Interviewer: A histidine sits on a loop of our target, a Weeksellaceae protein annotated as a GreA/GreB transcription elongation factor C-terminal domain. Here is the target sequence: MKRADIITIIIEKQKGVIDSLKQTVERYKTASDMDEESTHDPEDFSQQTQAKDMQLRYEKTLKEAEQNLAFLEGELKTSHDKIERGALIETDQSFLFVGISVPVFIFESKEVVTFSDHAPVFQNIKRKNKGESIEVGSKSLQIIDFC

The starting design is an 80-residue minibinder: DEEDEDEDDLDLLYFQVRRALDQWQAERGGRISEEEAMEFFREFVTIHFSEEQARLFAEYAKDYGDEEARRLFERYFESR

In silico complex, binder last:
Amino acid sequence: MKRADIITIIIEKQKGVIDSLKQTVERYKTASDMDEESTHDPEDFSQQTQAKDMQLRYEKTLKEAEQNLAFLEGELKTSHDKIERGALIETDQSFLFVGISVPVFIFESKEVVTFSDHAPVFQNIKRKNKGESIEVGSKSLQIIDFC
Amino acid sequence: DEEDEDEDDLDLLYFQVRRALDQWQAERGGRISEEEAMEFFREFVTIHFSEEQARLFAEYAKDYGDEEARRLFERYFESR
């Protein structure tokens, strides 16, 4: 089933995003906790403060990414017959998934493009139906199916 | 706890823009024309960002210290 297979791949990509975020958080945590007595320059103190700020921002981002994973896992049990959060849209050139953004990948020789339901592309397409053309970026796509 | 057009999404979007740029450049061996870079970047921004979010994101790229992303956004706004 295309939906379940594609969402499973998106889940694996999202887990990779989460793992990368965890590593980034740890790197900034180490930098912010480091004893910097080896320097007297106020700009070095400012850099350590910036590292703490980045740690906190990435920790928030990590929590959001984990919420997105939970959403994706719930979507394995659903299906959609219109363009809405969680929908998978098959077009003549690509698959579109609404709800979260992960790096683009290939499924059955088509790109899978993911985006938030807050993205402008969603606002442009949310009222379209099968057989209609939609604009995504500079490309015109024809909707084949929803799932 | 309502965040409408909303800055909470921008941090995760920034991280994903950074990863998309890295992936896109790696696929091309790091050698691409400026026109190709801007066209790809413009399409990416058009897909993922409202105009308001794109403006805010340019400010946030500066906060992240990401000079490459900052320059791409500056060129994006300059070419509009």

What is the evidence?

Designer: Every structure and outcome is computed, with nothing measured in a lab. Each variant is compared with the parent, the best design so far. The first parent is the starting design, which has no reliable pose on the target.

Interviewer: True or false: D63Q would favor binding.

Designer: False; predicted binding is weaker. Binder Asp63, in helix 3, loses its negative charge. Neither version docks convincingly, so contacts cannot say why.

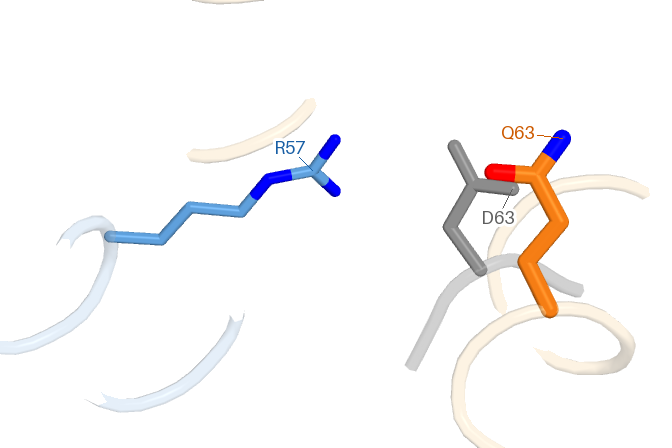
D63Q near target Arg57, with the old side chain gray, the new one orange and target residues blue. Each close-up shows one of several predicted models, with close polar atoms joined by dashes; the description keeps to bonds found in a majority of the models.

Interviewer: Does Y64W tend to improve or spoil binding?

Designer: It tends to spoil it in the prediction. Tryptophan puts a larger ring on binder helix 3, but the pose remains too uncertain to interpret.

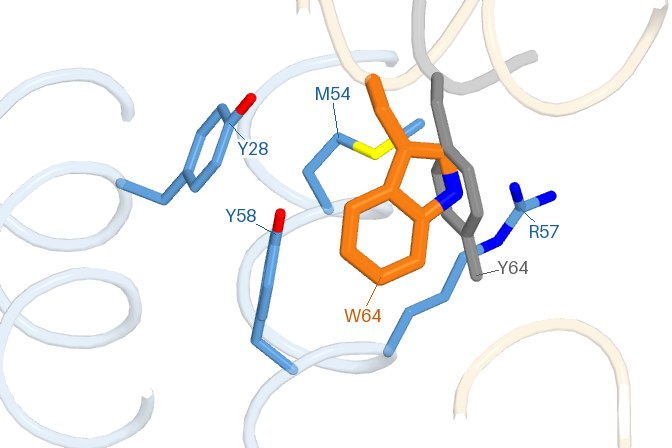
Y64W with target Tyr28, Met54, Arg57 and Tyr58.

Interviewer: So if I introduce F49Y+Y64F, does binding go down?

Designer: Yes, it is predicted to drop. The binder gains a hydroxyl at loop position 49 and loses one at 64. There is still no trustworthy pose, and the starting design stays the parent.

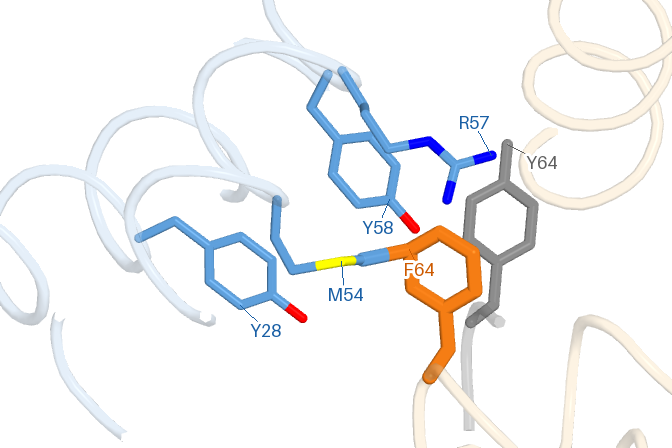
Y64F with target Tyr28, Met54, Arg57 and Tyr58.

Interviewer: True or false: E5Y+D9E would favor binding.

Designer: True; predicted binding improves greatly, and this becomes the parent. A defined pose now appears. Tyr5, in the binder's opening loop, rests against target Ser116, His118 and Ala119. Glu9, in helix 1, touches His118 and hydrogen-bonds to it. The ring offers a broad packing surface and glutamate reaches farther than aspartate, so both may help hold this target loop, though their shares cannot be separated.

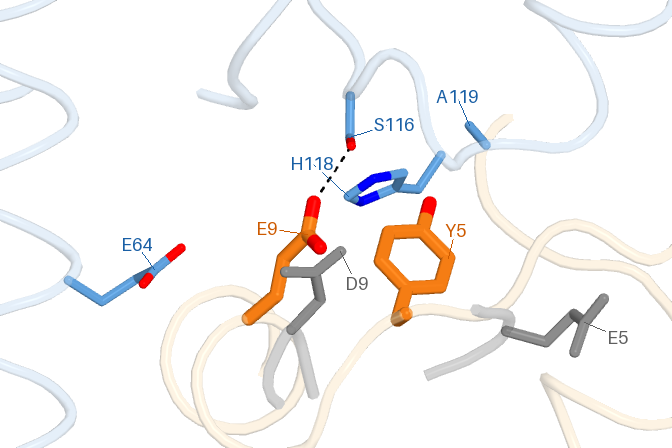
E5Y+D9E with target Glu64, Ser116, His118 and Ala119, the old binder laid onto the new pose.

Interviewer: Does A20L help or hurt?

Designer: It is expected to hurt. Binder Ala20, in helix 1, already sits against target Pro103, and leucine finds no additional partner. Meanwhile, binder Asp63 stops packing against target Arg57. The extra bulk may nudge the binder out of position.

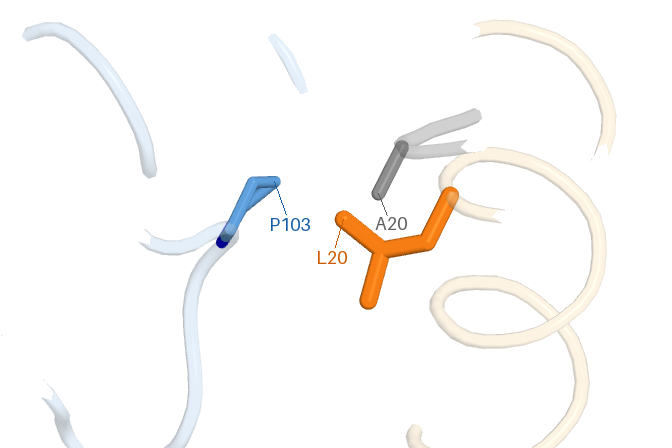
A20L beside target Pro103.

Interviewer: If I introduce Y5V+A20E, does binding fall?

Designer: Yes, sharply, in the prediction. Binder Val5 keeps no stable contact where tyrosine covered target Ser116, His118 and Ala119. Glu20 still meets target Pro103, but brings a charge to a nonpolar ring. Binder Asp8 and Gln16 also lose packing on target Glu64 and Val17, respectively, and binder Arg19 loses its hydrogen bond to target Ser20. Valine is probably too short, although either substitution could contribute.

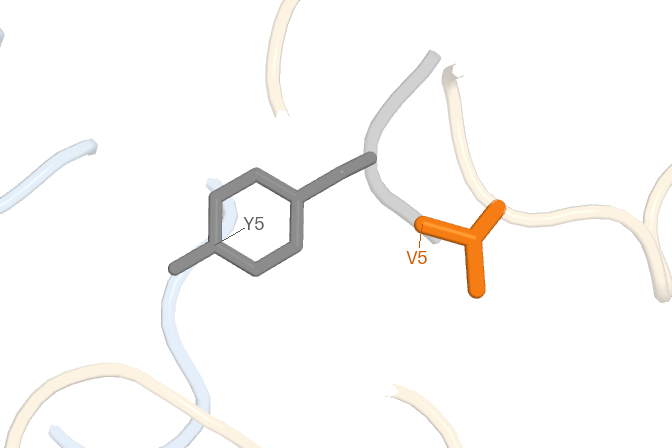
Y5V, with the old binder laid onto the new pose and no target residue near enough to draw.

Interviewer: True or false: D1S+R19L+S50N would favor binding.

Designer: True, as modelled, and all three carry forward. In helix 1, binder Leu19 keeps arginine's packing on target Val17 and Ser20 while giving up the hydrogen bond to Ser20. A nonpolar side chain plausibly suits that valine better. Binder Asn50 settles against target Pro120, which serine only grazed, and position 1 has no lasting contact either way. The gain belongs to the set, and comes despite binder Asp8 slipping off target Lys60.

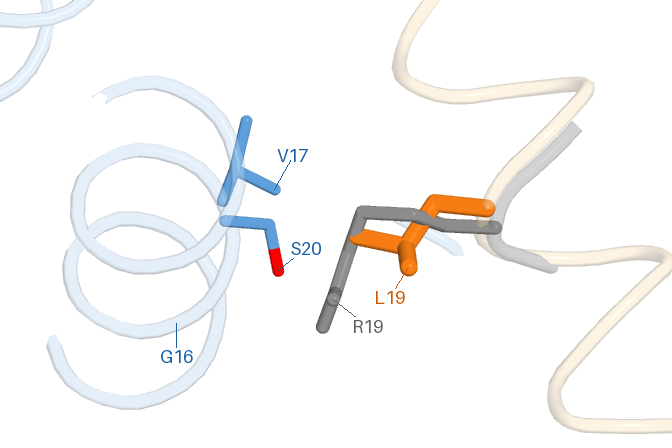
R19L with target Gly16, Val17 and Ser20.

Interviewer: Does D4N+F49Y+D63P improve binding or spoil it?

Designer: It spoils predicted binding badly. Binder loop positions 4 and 49 only brush target His118 and Pro120, respectively, before and after. The clearer change is at 63, where aspartate's salt bridge to target Arg57 gives way to proline's faint contact with target Met54. Binder Asp11 also stops packing on Arg57. Proline lacks the backbone hydrogen that helices use for bonding, making it my main suspect, though it is not isolated.

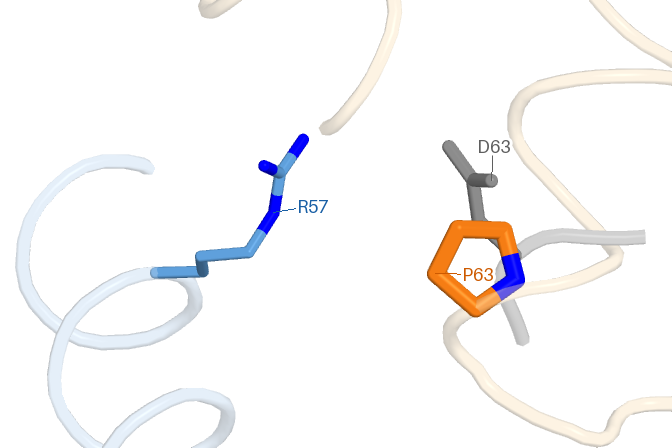
D63P near target Arg57.

Interviewer: With L12K, does binding go down?

Designer: Yes, the computed drop is large. Binder Leu12, in helix 1, nestles against target Thr61, Glu64 and Ala65. Lysine keeps only Glu64, adding a salt bridge to it, and binder Tyr5 comes off the target's His118 loop. New packing of binder Gln23 on target Pro103 and binder Ile47 on target Val121 does not compensate. I infer that this spot needs a snug nonpolar side chain more than a matching charge.

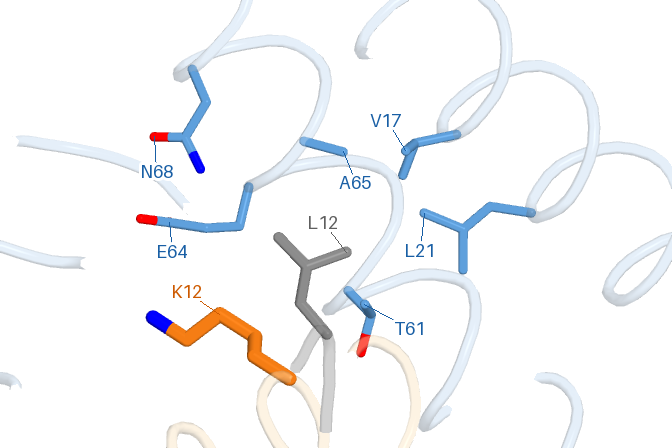
L12K with target Val17, Leu21, Thr61, Glu64, Ala65 and Asn68.

Interviewer: True or false: E2M+E9S+Y60S would favor binding.

Designer: False; it would strongly disfavor predicted binding. Binder position 2 keeps its backbone hydrogen bond to target His118, and position 60 hardly reaches target Arg57 in either form. Binder Ser9 abandons His118 and hydrogen-bonds to target Glu64. That removes the like-charge pairing of binder Glu9 with Glu64, and the one from binder Asp8 goes too. Holding His118 may matter more than easing repulsion, though losing Tyr60 could also unsettle the binder's own helix 3.

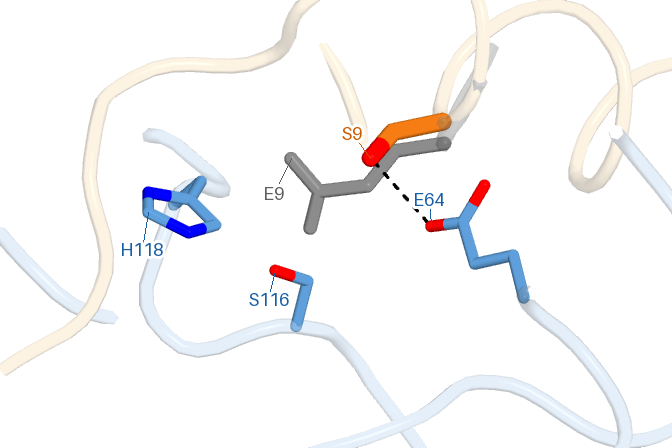
E9S with target Glu64, Ser116 and His118.

Interviewer: Does F49L tend to help or hurt?

Designer: It tends to help in the prediction, giving us a new parent. Both side chains on this binder loop merely skim target Pro120, and neighboring Asn50 actually loses its packing there. The contacts do not explain the gain.

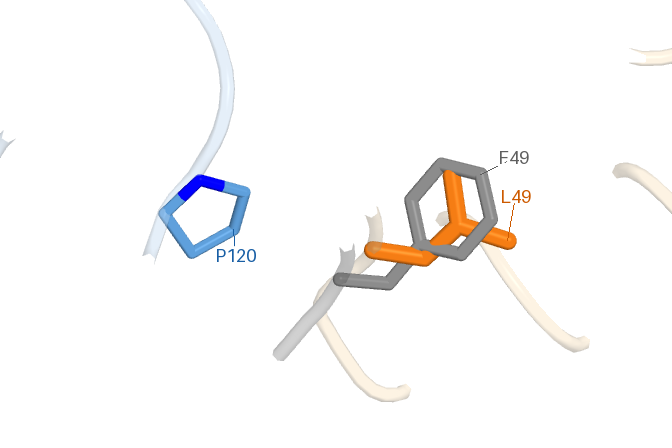
F49L near target Pro120.

Interviewer: So if I introduce F15H, does binding drop?

Designer: No, it is predicted to hold about steady, so the parent stays. Binder Phe15, in helix 1, lies across target Val17, Ser20, Leu21 and Tyr58. The smaller, more polar histidine retains only Tyr58, while binder Ile47 picks up target Val121. That gain may offset the loss, or phenylalanine's full coverage may be dispensable.

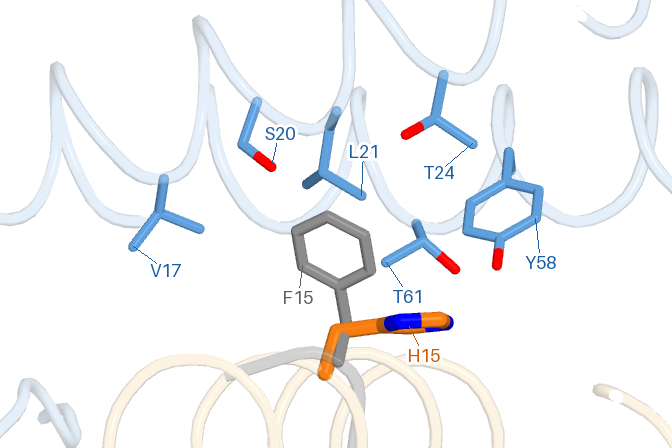
F15H with target Val17, Ser20, Leu21, Thr24, Tyr58 and Thr61.

Interviewer: True or false: D63E would favor binding.

Designer: False; computed binding is essentially unaffected, and the parent keeps Asp63. Glutamate preserves the salt bridge to target Arg57 without aspartate's packing against it. The charge seems to count for more than the side chain's length.

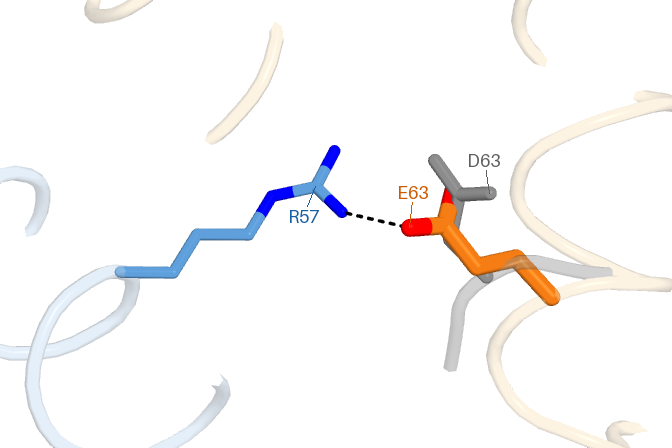
D63E beside target Arg57.

Interviewer: Does E2D+L49F+Y64Q improve or spoil binding?

Designer: It is expected to spoil it. Binder Tyr64 lies against target Met54, Arg57 and Tyr58. Glutamine retains its hydrogen bond to Arg57 but none of that packing, and binder Asp63 loses both its salt bridge and its packing with Arg57. Binder Asp2 keeps the backbone bond to target His118, and Phe49 skims target Pro120 as leucine did. Binder Glu9, Ile47 and Asn50 gain contacts with target Ser116, Val113 and Pro120, respectively, to no net benefit. Losing the tyrosine ring may be costly, but L49F also undoes a favorable substitution.

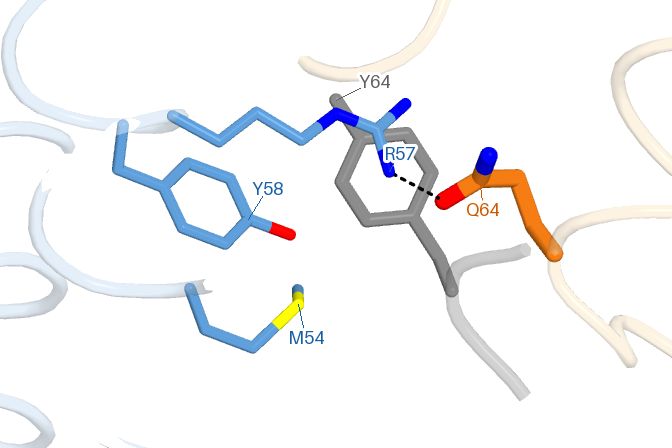
Y64Q with target Met54, Arg57 and Tyr58.

Interviewer: If I introduce E9T+I47Y+Q53D, does binding go down?

Designer: Yes, predicted binding falls steeply, and no dependable pose remains. In the parent, binder Glu9 holds target His118, Ile47 in helix 2 fits against target Phe115, Val136 and Gly137, and Gln53 in helix 3 just grazes target Pro120. Threonine may be too short for the histidine, or tyrosine too bulky for the isoleucine's place, but I cannot assign the loss.

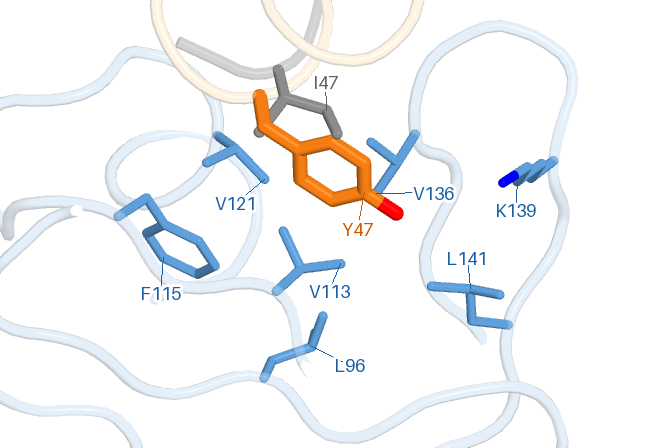
I47Y with target Leu96, Val113, Phe115, Val121, Val136, Lys139 and Leu141.

Interviewer: True or false: F15H+D63E would favor binding.

Designer: False; predicted binding stays about level, as with each alone, and neither is kept. Binder Glu63 again forms the salt bridge to target Arg57. This time binder His15 hydrogen-bonds to target Ser20 and touches Leu21, giving up phenylalanine's contacts with Val17 and Tyr58. This patch appears to accept a ring in more than one arrangement.

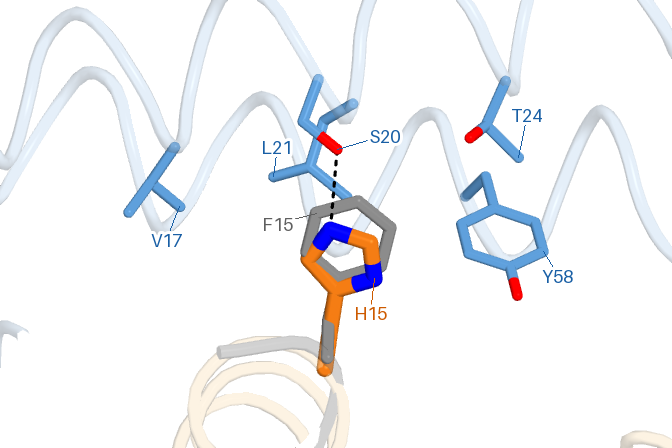
F15H with target Val17, Ser20, Leu21, Thr24 and Tyr58.

Interviewer: Which design comes out best overall?

Designer: The one carrying D1S+E5Y+D9E+R19L+F49L+S50N. It has a confident modelled interface and far better predicted binding than the start. Its sequence is: SEEDYDEDELDLLYFQVRLALDQWQAERGGRISEEEAMEFFREFVTIHLNEEQARLFAEYAKDYGDEEARRLFERYFESR

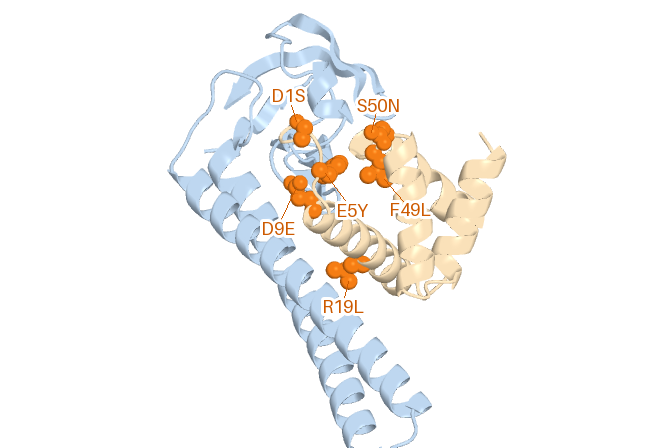
The final complex, with the target pale blue, the binder pale orange and side chains that differ from the start as orange spheres.

Interviewer: What does this target want from a binder?

Designer: The predictions favor a hold on the target's His118 loop, using an aromatic ring at binder position 5 and a glutamate at 9, even with target Glu64 nearby. Along binder helix 1, they favor nonpolar Leu12 against target Thr61, Glu64 and Ala65, and small Ala20 against target Pro103. Position 15 takes phenylalanine or histidine, and Leu19 appears to suit target Val17, though that evidence comes from a combined change.

Target Arg57 is met by acidic binder residues at 11 and 63, with either acid serving at 63, while binder Tyr64 covers target Met54, Arg57 and Tyr58. Binder Ile47 supplies nonpolar packing on target Phe115 and Val136, and leucine is preferred to phenylalanine at 49.

On these predictions, avoid lysine at binder position 12 and leucine at 20. Combined variants also caution against short side chains at 5 and 9, tyrosine at 47, proline at 63 and losing the ring at 64.